Interviewer: The target is the transcriptional regulator MraZ from Frankia casuarinae: MFLGSHAPRLDDKGRLTLPAKFRDELEGGLVITKGQERCLYVFPMAEFTRISESLRTVPVTAKALRDYSRVFFSSAADDVPDRQGRITVPAPLRSYAGLMRDCVVNGANTRIEIWDAQRWQAYLESQEESFAELSEEVLPGVI

The starting minibinder is: SEEELREVREQYALSEAYLVELKEALEAAEESDGGSEDAIAALEEAIFSQISGLGFISDFMAMVLKKILREEAQ

A model of the two together, with the target as the first chain:
């Protein structure tokens, strides 16, 4: 389970240091791919493999899901954190997510997300107003 | 589109039905007492994989739904 937020810097070789808290779950390897909202998703290899095996077992018949899955898997790159806990973000994925030097690494429960720091700040600010309003409207009437 | 959402919901239901089959098979293997430890472990891993896959499909359905709602708000 991945929780919290950290603000590492991307070096000139496209590497960033993962928070120490996240490294133990990623020692067996990880997969980086395209995420929604122009971020990157990072999965433990075991979790990515589980998703892959599930989609192989029950064949994907919905065209929209198949198209989405094709991009998701074809963009994926595997890695293992180095001795300093750094991962390498391939140039195509850095370009997709608009990563500059300052990044944010977020825990998102079963995955990690990597965002450009400025884009994360803008996204978070835009969503906090909706979050506060949604909680008031949803929790009293829905739960 | 709403057709896309319907098709993905059908996909989710198929994957969920398979998860139910796996849980039933695990229960049967555990009840037989002679169930192989290897067979039980394989069923447990298949269940974990199916849960992860359902999560993937569910995330995609949420994205399709958000798209539909944005289009209707315009």
């Amino acid at each position: 389970m991945f929780l919290g937020s950290h603000a590492p810097r991307l070096d000139d070789k496209g590497r960033l240091t993962l928070p120490a808290k996240f490294r133990d779950e990623l020692e067996g390897g990880l997969v980086i791919t395209k995420g929604q909202e122009r971020c990157l998703y990072v999965f433990p290899m075991a979790e990515f493999t589980r998703i892959s095996e599930s989609l192989r077992t029950v064949p994907v018949t919905a065209k929209a899901l198949r198209d989405y899955s094709r991009v998701f898997f074809s963009s994926a790159a595997d890695d293992v954190p180095d001795r300093q806990g750094r991962i390498t973000v391939p140039a195509p994925l850095r370009s997709y997510a608009g990563l500059m030097r300052d990044c944010v690494v977020n825990g998102a429960n079963t995955r990690i997300e990597i965002w450009d720091a400025q884009r994360w700040q803008a996204y978070l600010e835009s969503q906090e107003e909706s979050f506060a309003e949604l909680s008031e409207e949803v929790l009293p009437g829905v739960i | 589109s709403e057709e896309e959402l319907r098709e993905v919901r059908e996909q989710y239901a198929l994957s969920e039905a398979y998860l139910v089959e796996l849980k039933e098979a695990l229960e049967a293997a555990e009840e037989s007492d002679g169930g192989s430890e290897d067979a039980i472990a394989a069923l447990e891993e298949a269940i974990f994989s199916q849960i992860s896959g359902l999560g993937f499909i569910s995330d995609f359905m949420a994205m399709v739904l958000k798209k539909i709602l944005r289009e209707e708000a315009q």

Designer: Every structure and binding outcome here is computed, not measured.

Interviewer: If the binder had leucine in place of Gln11, glutamine in place of Glu45 and alanine in place of Gln50, would binding suffer?

Designer: Yes, predicted binding suffers badly, and no reliable pose emerges. In the starting design, Gln11 hydrogen-bonds to the target's loop backbone at Pro59, Thr61 and Ala62, Glu45 forms a salt bridge with target Arg50, and Gln50 hydrogen-bonds to target Ser54. Losing any of these could matter.

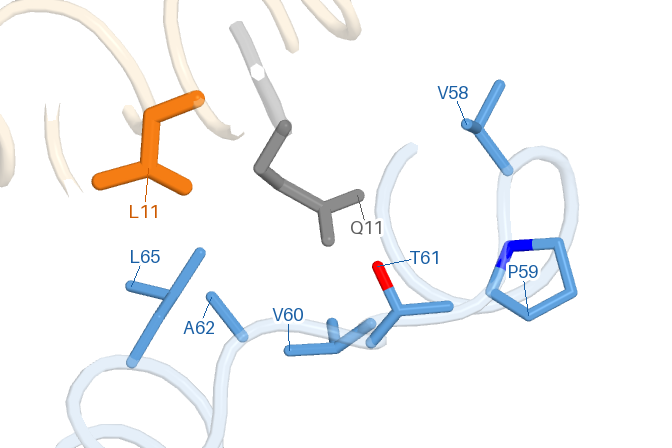
Leucine (orange) in place of Gln11 (gray), overlaid on the starting pose, with target residues Val58 to Ala62 and Leu65 in blue. Each close-up shows one of several predicted models, with close polar atoms joined by dashes; the text counts only contacts that most of the models share.

Interviewer: Would it bind better or worse with arginine in place of Gly55?

Designer: Better, by prediction. Glycine, in the binder's second helix, makes no steady contact, whereas arginine pairs with the target's negative Glu47 and rests against its Thr110. Binder Lys66 also gains a salt bridge to target Glu37. This variant becomes the parent for further changes.

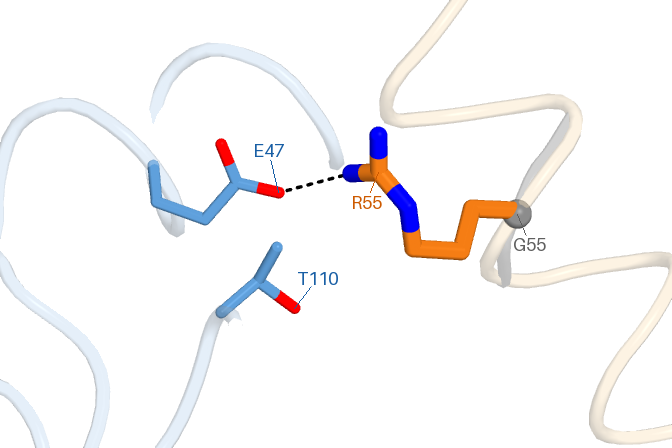
Arginine in place of Gly55, with target Glu47 and Thr110.

Interviewer: Does arginine in place of Lys66 compromise binding relative to the parent?

Designer: No, it is predicted to match it. The bridge to target Glu37 gives way to a graze of target Gln36, suggesting that this pairing adds little. Lys66 stays.

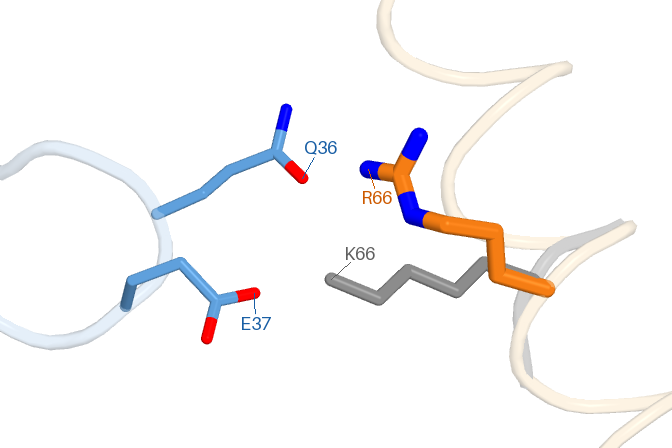
Arginine in place of Lys66, with target Gln36 and Glu37.

Interviewer: Is binding preserved, improved or reduced with tyrosine in place of Glu4, arginine in place of Gln11 and isoleucine in place of Ser49?

Designer: Greatly reduced, in the model. Tyrosine keeps the contact with target Ala64, and isoleucine spreads from target Arg50 onto Glu53 and Ser54, while binder Gln50 loses its hydrogen bond. Arginine lies against target Val58 with none of Gln11's loop hydrogen bonds, a plausible cause, though not an isolated one.

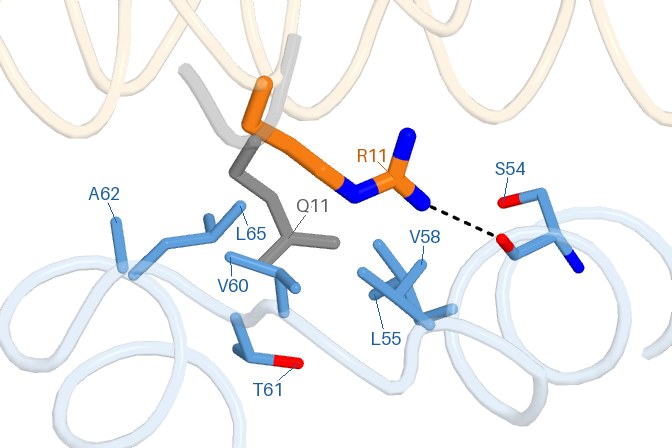
Arginine in place of Gln11, with target Val58, Val60, Thr61 and Ala62.

Interviewer: Rate leucine in place of Phe60 as positive, negative or null for affinity.

Designer: Null is the prediction. Both side chains sit against target Ala64, Leu65 and Tyr68, so this hydrophobic patch seems not to need an aromatic ring. The parent keeps phenylalanine.

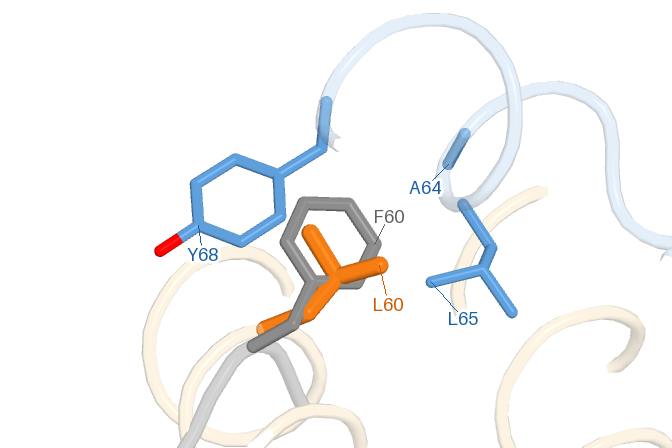
Leucine in place of Phe60, with target Ala64, Leu65 and Tyr68.

Interviewer: Is tyrosine in place of the binder's Phe48 worth it?

Designer: Not for binding; no change is expected. Either ring leans on target Arg50, and the hydroxyl finds no new partner, so the parent stands.

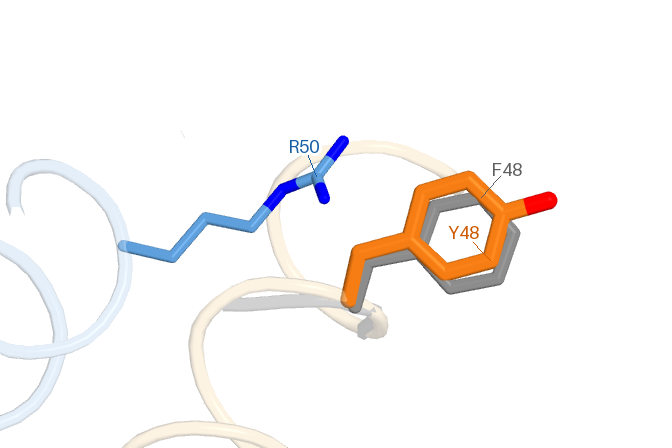
Tyrosine in place of binder Phe48, with target Arg50.

Interviewer: Would binding suffer with proline in place of Glu45, aspartate in place of Ser52 and lysine in place of Ile57?

Designer: Yes, severely, and the predicted pose is uncertain. Proline gives up the bridge to target Arg50 and may distort the second helix. Aspartate puts negative charge where serine hydrogen-bonds to target Glu47, and lysine puts positive charge where isoleucine meets hydrophobic target residues such as Leu65. Each could contribute.

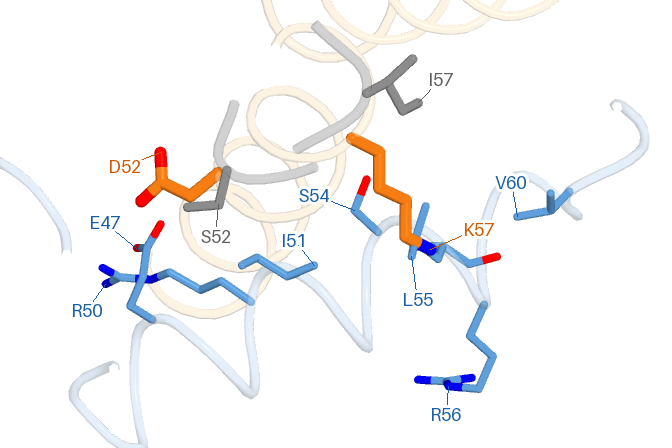
Aspartate in place of Ser52 and lysine in place of Ile57, overlaid on the parent's pose, with target Glu47, Arg50 and Leu55.

Interviewer: Better or worse with glutamate in place of Leu14, aspartate in place of Ser52 and histidine in place of Arg55?

Designer: Much worse, as modelled, with no dependable pose. Leu14 only grazes target Val58, but Ser52 and Arg55 both engage target Glu47. An acid and a mostly neutral histidine probably suit that carboxylate poorly.

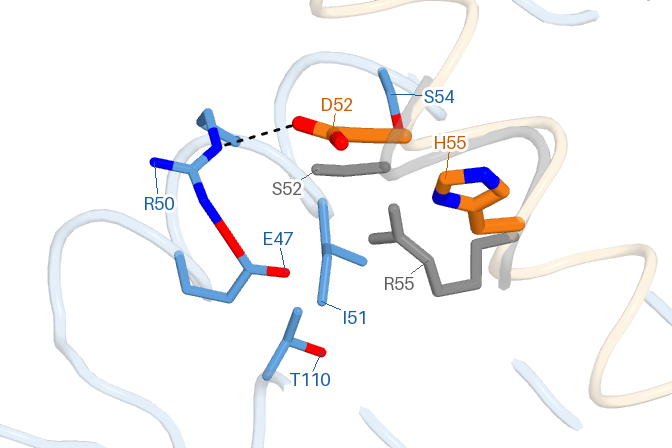
Aspartate in place of Ser52 and histidine in place of Arg55, with target Glu47, Arg50 and Thr110.

Interviewer: Does tryptophan in place of Ser49 compromise binding?

Designer: Yes, heavily, in the prediction, and the binder's placement becomes unclear. Serine sits against Arg50 on a target helix, where there is presumably too little room for a bulky double ring.

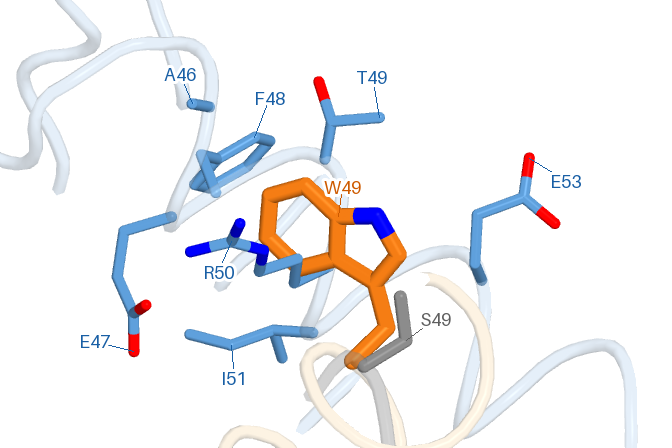
Tryptophan in place of Ser49, overlaid on the parent's pose, with target Ala46 to Ile51 and Glu53.

Interviewer: Is binding preserved, improved or reduced with phenylalanine in place of Glu7?

Designer: Predicted binding is sharply reduced. Glu7, in the first helix, rests on target Ala62. The ring hardly reaches that residue, and binder Gln11 loses its hydrogen bond to the same alanine's backbone, so the change may unsettle the hold on the loop.

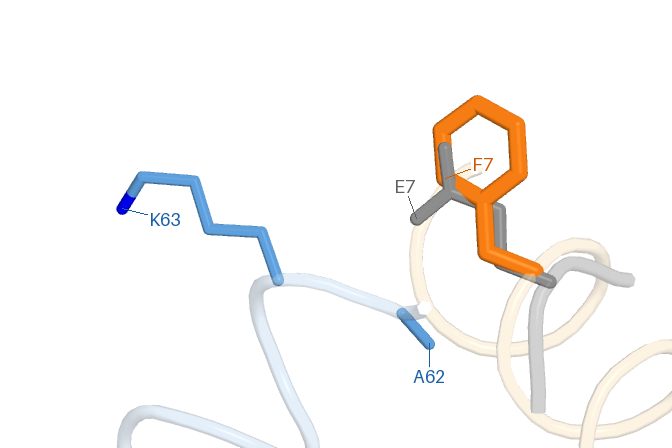
Phenylalanine in place of Glu7, with target Ala62 and Lys63.

Interviewer: How do you rate histidine in place of Glu31, alanine in place of Ser49 and leucine in place of Arg55?

Designer: Negative for predicted affinity. Position 31 has no steady target contact either way, and alanine still meets target Arg50. Leucine loses the bridge to target Glu47 and only skims Thr110, which is the likeliest cost.

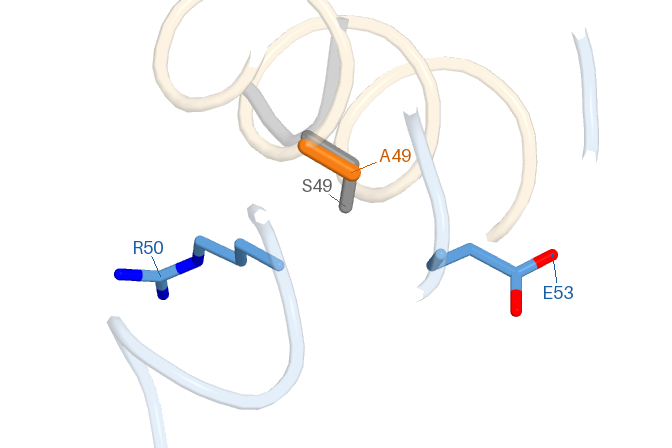
Alanine in place of Ser49, with target Arg50 and Glu53.

Interviewer: What about methionine in place of Gln50, histidine in place of Arg55 and leucine in place of Lys66? Worth it?

Designer: Probably not; binding is predicted to fall steeply, without a trustworthy pose. The parent's side chains make polar links to target Ser54, Glu47 and Glu37, respectively, and these replacements seem ill suited to keeping them.

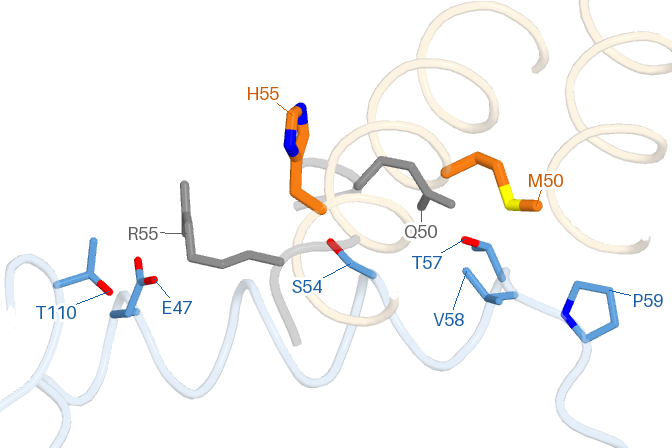
Methionine in place of Gln50 and histidine in place of Arg55, with target Glu47, Ser54 and Thr110.

Interviewer: Would binding suffer with leucine in place of both Phe56 and Phe60, and tryptophan in place of Met63?

Designer: Yes, it is expected to. Phe56 spans target Ile51, Leu55, Tyr68 and Phe72, while leucine reaches only the last two. Tryptophan keeps methionine's contact with target Gln36 but loses Tyr68. Since Leu60 alone is neutral, thinner packing at 56 or 63 is probably responsible.

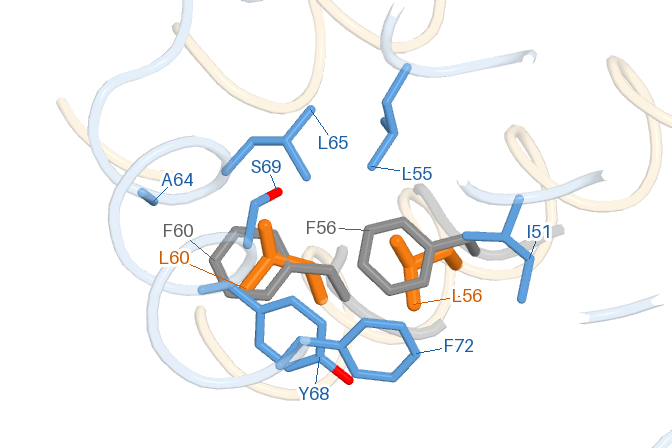
Leucine in place of Phe56 and Phe60, with target Ile51, Leu55, Leu65, Tyr68 and Phe72.

Interviewer: Better or worse with proline in place of Leu14, asparagine in place of Ser15 and leucine in place of Phe60?

Designer: Far worse, by prediction, with no settled pose. Leu14 and Ser15 merely brush target Val58, so their contacts explain little. Proline may disrupt the first helix.

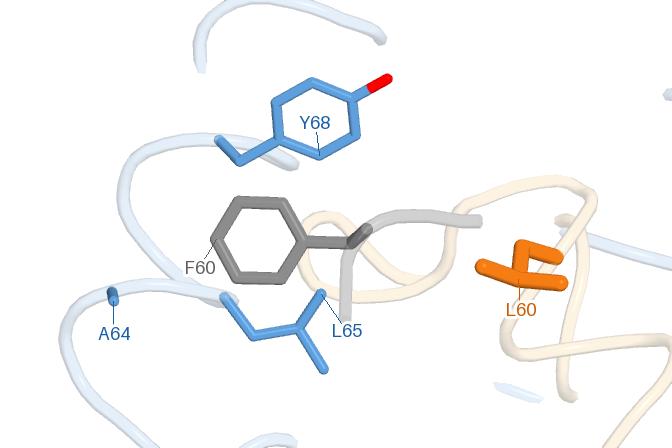
Leucine in place of Phe60, overlaid on the parent's pose, with target Ala64, Leu65 and Tyr68.

Interviewer: Do alanine in place of Val8, aspartate in place of Leu14 and glutamate in place of Arg55 compromise binding?

Designer: Yes, modelled binding drops. Positions 8 and 14 touch the target only lightly before and after, but glutamate turns the bridge with target Glu47 into likely repulsion. Binder Glu7 also loses its packing on target Ala62, and Gln11 its hydrogen bond there, so the cost may be shared.

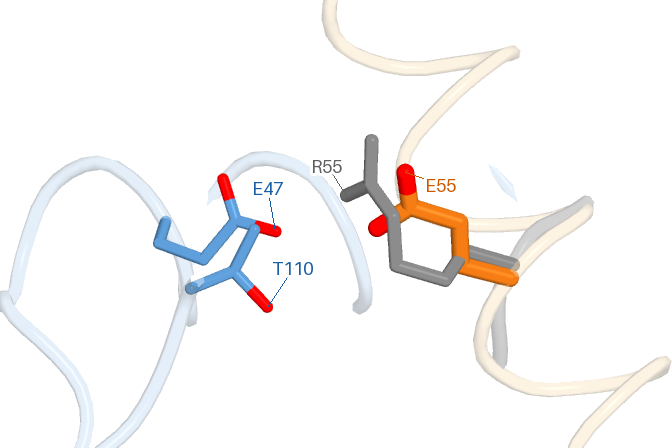
Glutamate in place of Arg55, with target Glu47 and Thr110.

Interviewer: Is binding preserved, improved or reduced with asparagine in place of Gln11, phenylalanine in place of Ser15 and leucine in place of Phe60?

Designer: Improved, in the model. Asparagine's shorter amide keeps the loop hydrogen bonds, and Leu60 covers the same patch as phenylalanine. Where serine only grazes target Val58, Phe15 lies against target Ser54, Leu55 and Val58. That added packing is a plausible source of the gain, though no variant isolates it. All three changes enter the parent.

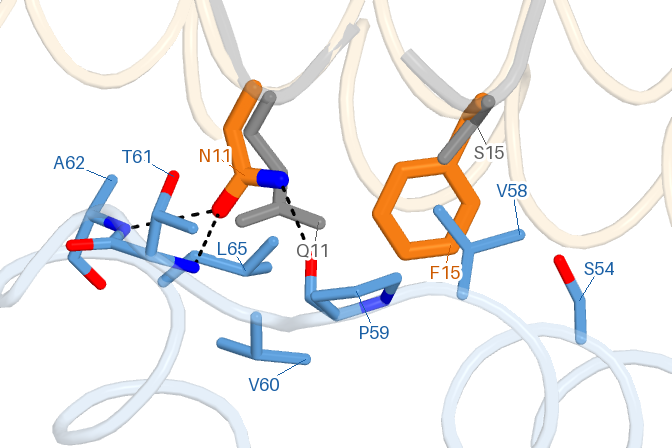
Asparagine in place of Gln11 and phenylalanine in place of Ser15, with target Ser54 and Val58 to Ala62.

Interviewer: Rate lysine in place of Ala39, alanine in place of Ser49 and arginine in place of Lys66.

Designer: Most likely null for predicted affinity. Position 39 stays without a steady contact, alanine meets target Arg50 and Glu53 as serine does, and arginine here keeps the bridge to target Glu37. The parent is unchanged.

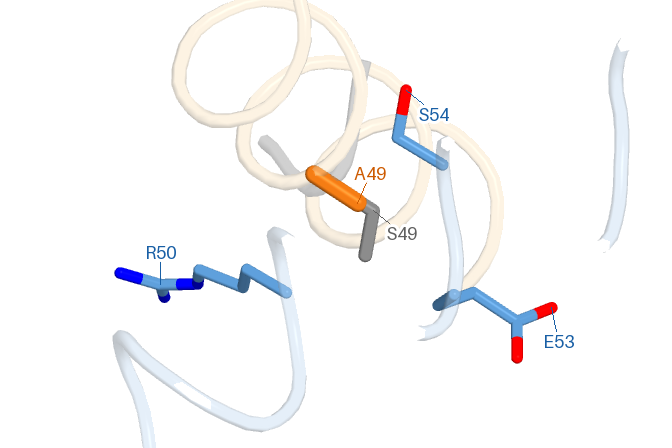
Alanine in place of Ser49, with target Arg50, Glu53 and Ser54.

Interviewer: Are asparagine in place of Arg55, leucine in place of Phe56 and glutamine in place of Asp59 worth it?

Designer: Probably not; a large loss of binding is predicted. The salt bridges from Arg55 to target Glu47 and from Asp59 to target Arg111 disappear, and Leu56 reaches only target Tyr68 and Phe72. Charge pairing and packing weaken together, so their shares can't be separated.

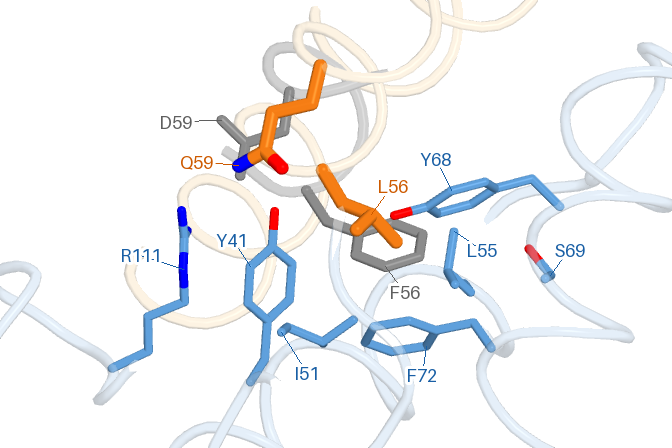
Leucine in place of Phe56 and glutamine in place of Asp59, with target Tyr41, Tyr68, Phe72 and Arg111.

Interviewer: Which design comes out best?

Designer: The one carrying Asn11, Phe15, Arg55 and Leu60, which has a confidently modelled interface and is predicted to bind better than the start: SEEELREVRENYALFEAYLVELKEALEAAEESDGGSEDAIAALEEAIFSQISGLRFISDLMAMVLKKILREEAQ

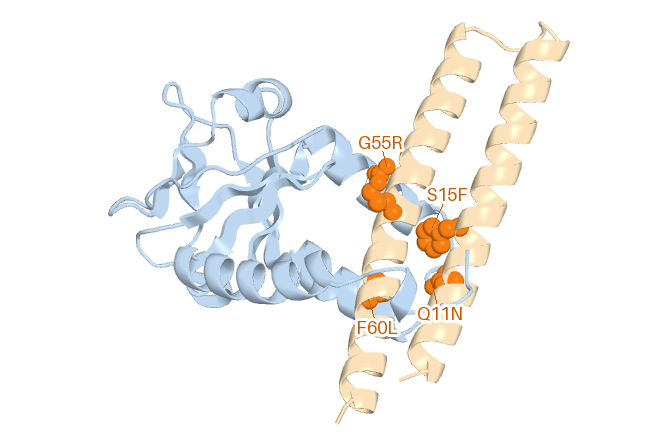
The final complex, with the target pale blue, the binder pale orange and side chains that differ from the start as orange spheres.

Interviewer: So what does this target want from a binder?

Designer: On the first helix, the predictions favor an amide at 11 to hydrogen-bond with the target's Pro59 to Ala62 loop, supported by Glu7, and probably a large hydrophobic side chain at 15. On the second, they favor a hydrophobic center of Phe56, Ile57, Met63 and either leucine or phenylalanine at 60. Around it they favor complementary partners: Arg55 and Ser52 for target Glu47 and, less certainly, Asp59 for target Arg111, Glu45 for target Arg50 and Gln50 for target Ser54. Position 49 does best small, as serine or alanine.

They disfavor tryptophan at 49 and phenylalanine at 7. Judging from combined changes, they also disfavor losing the amide at 11, placing acids near target Glu47, shrinking Phe56, adding charge to the hydrophobic center and putting proline in either helix.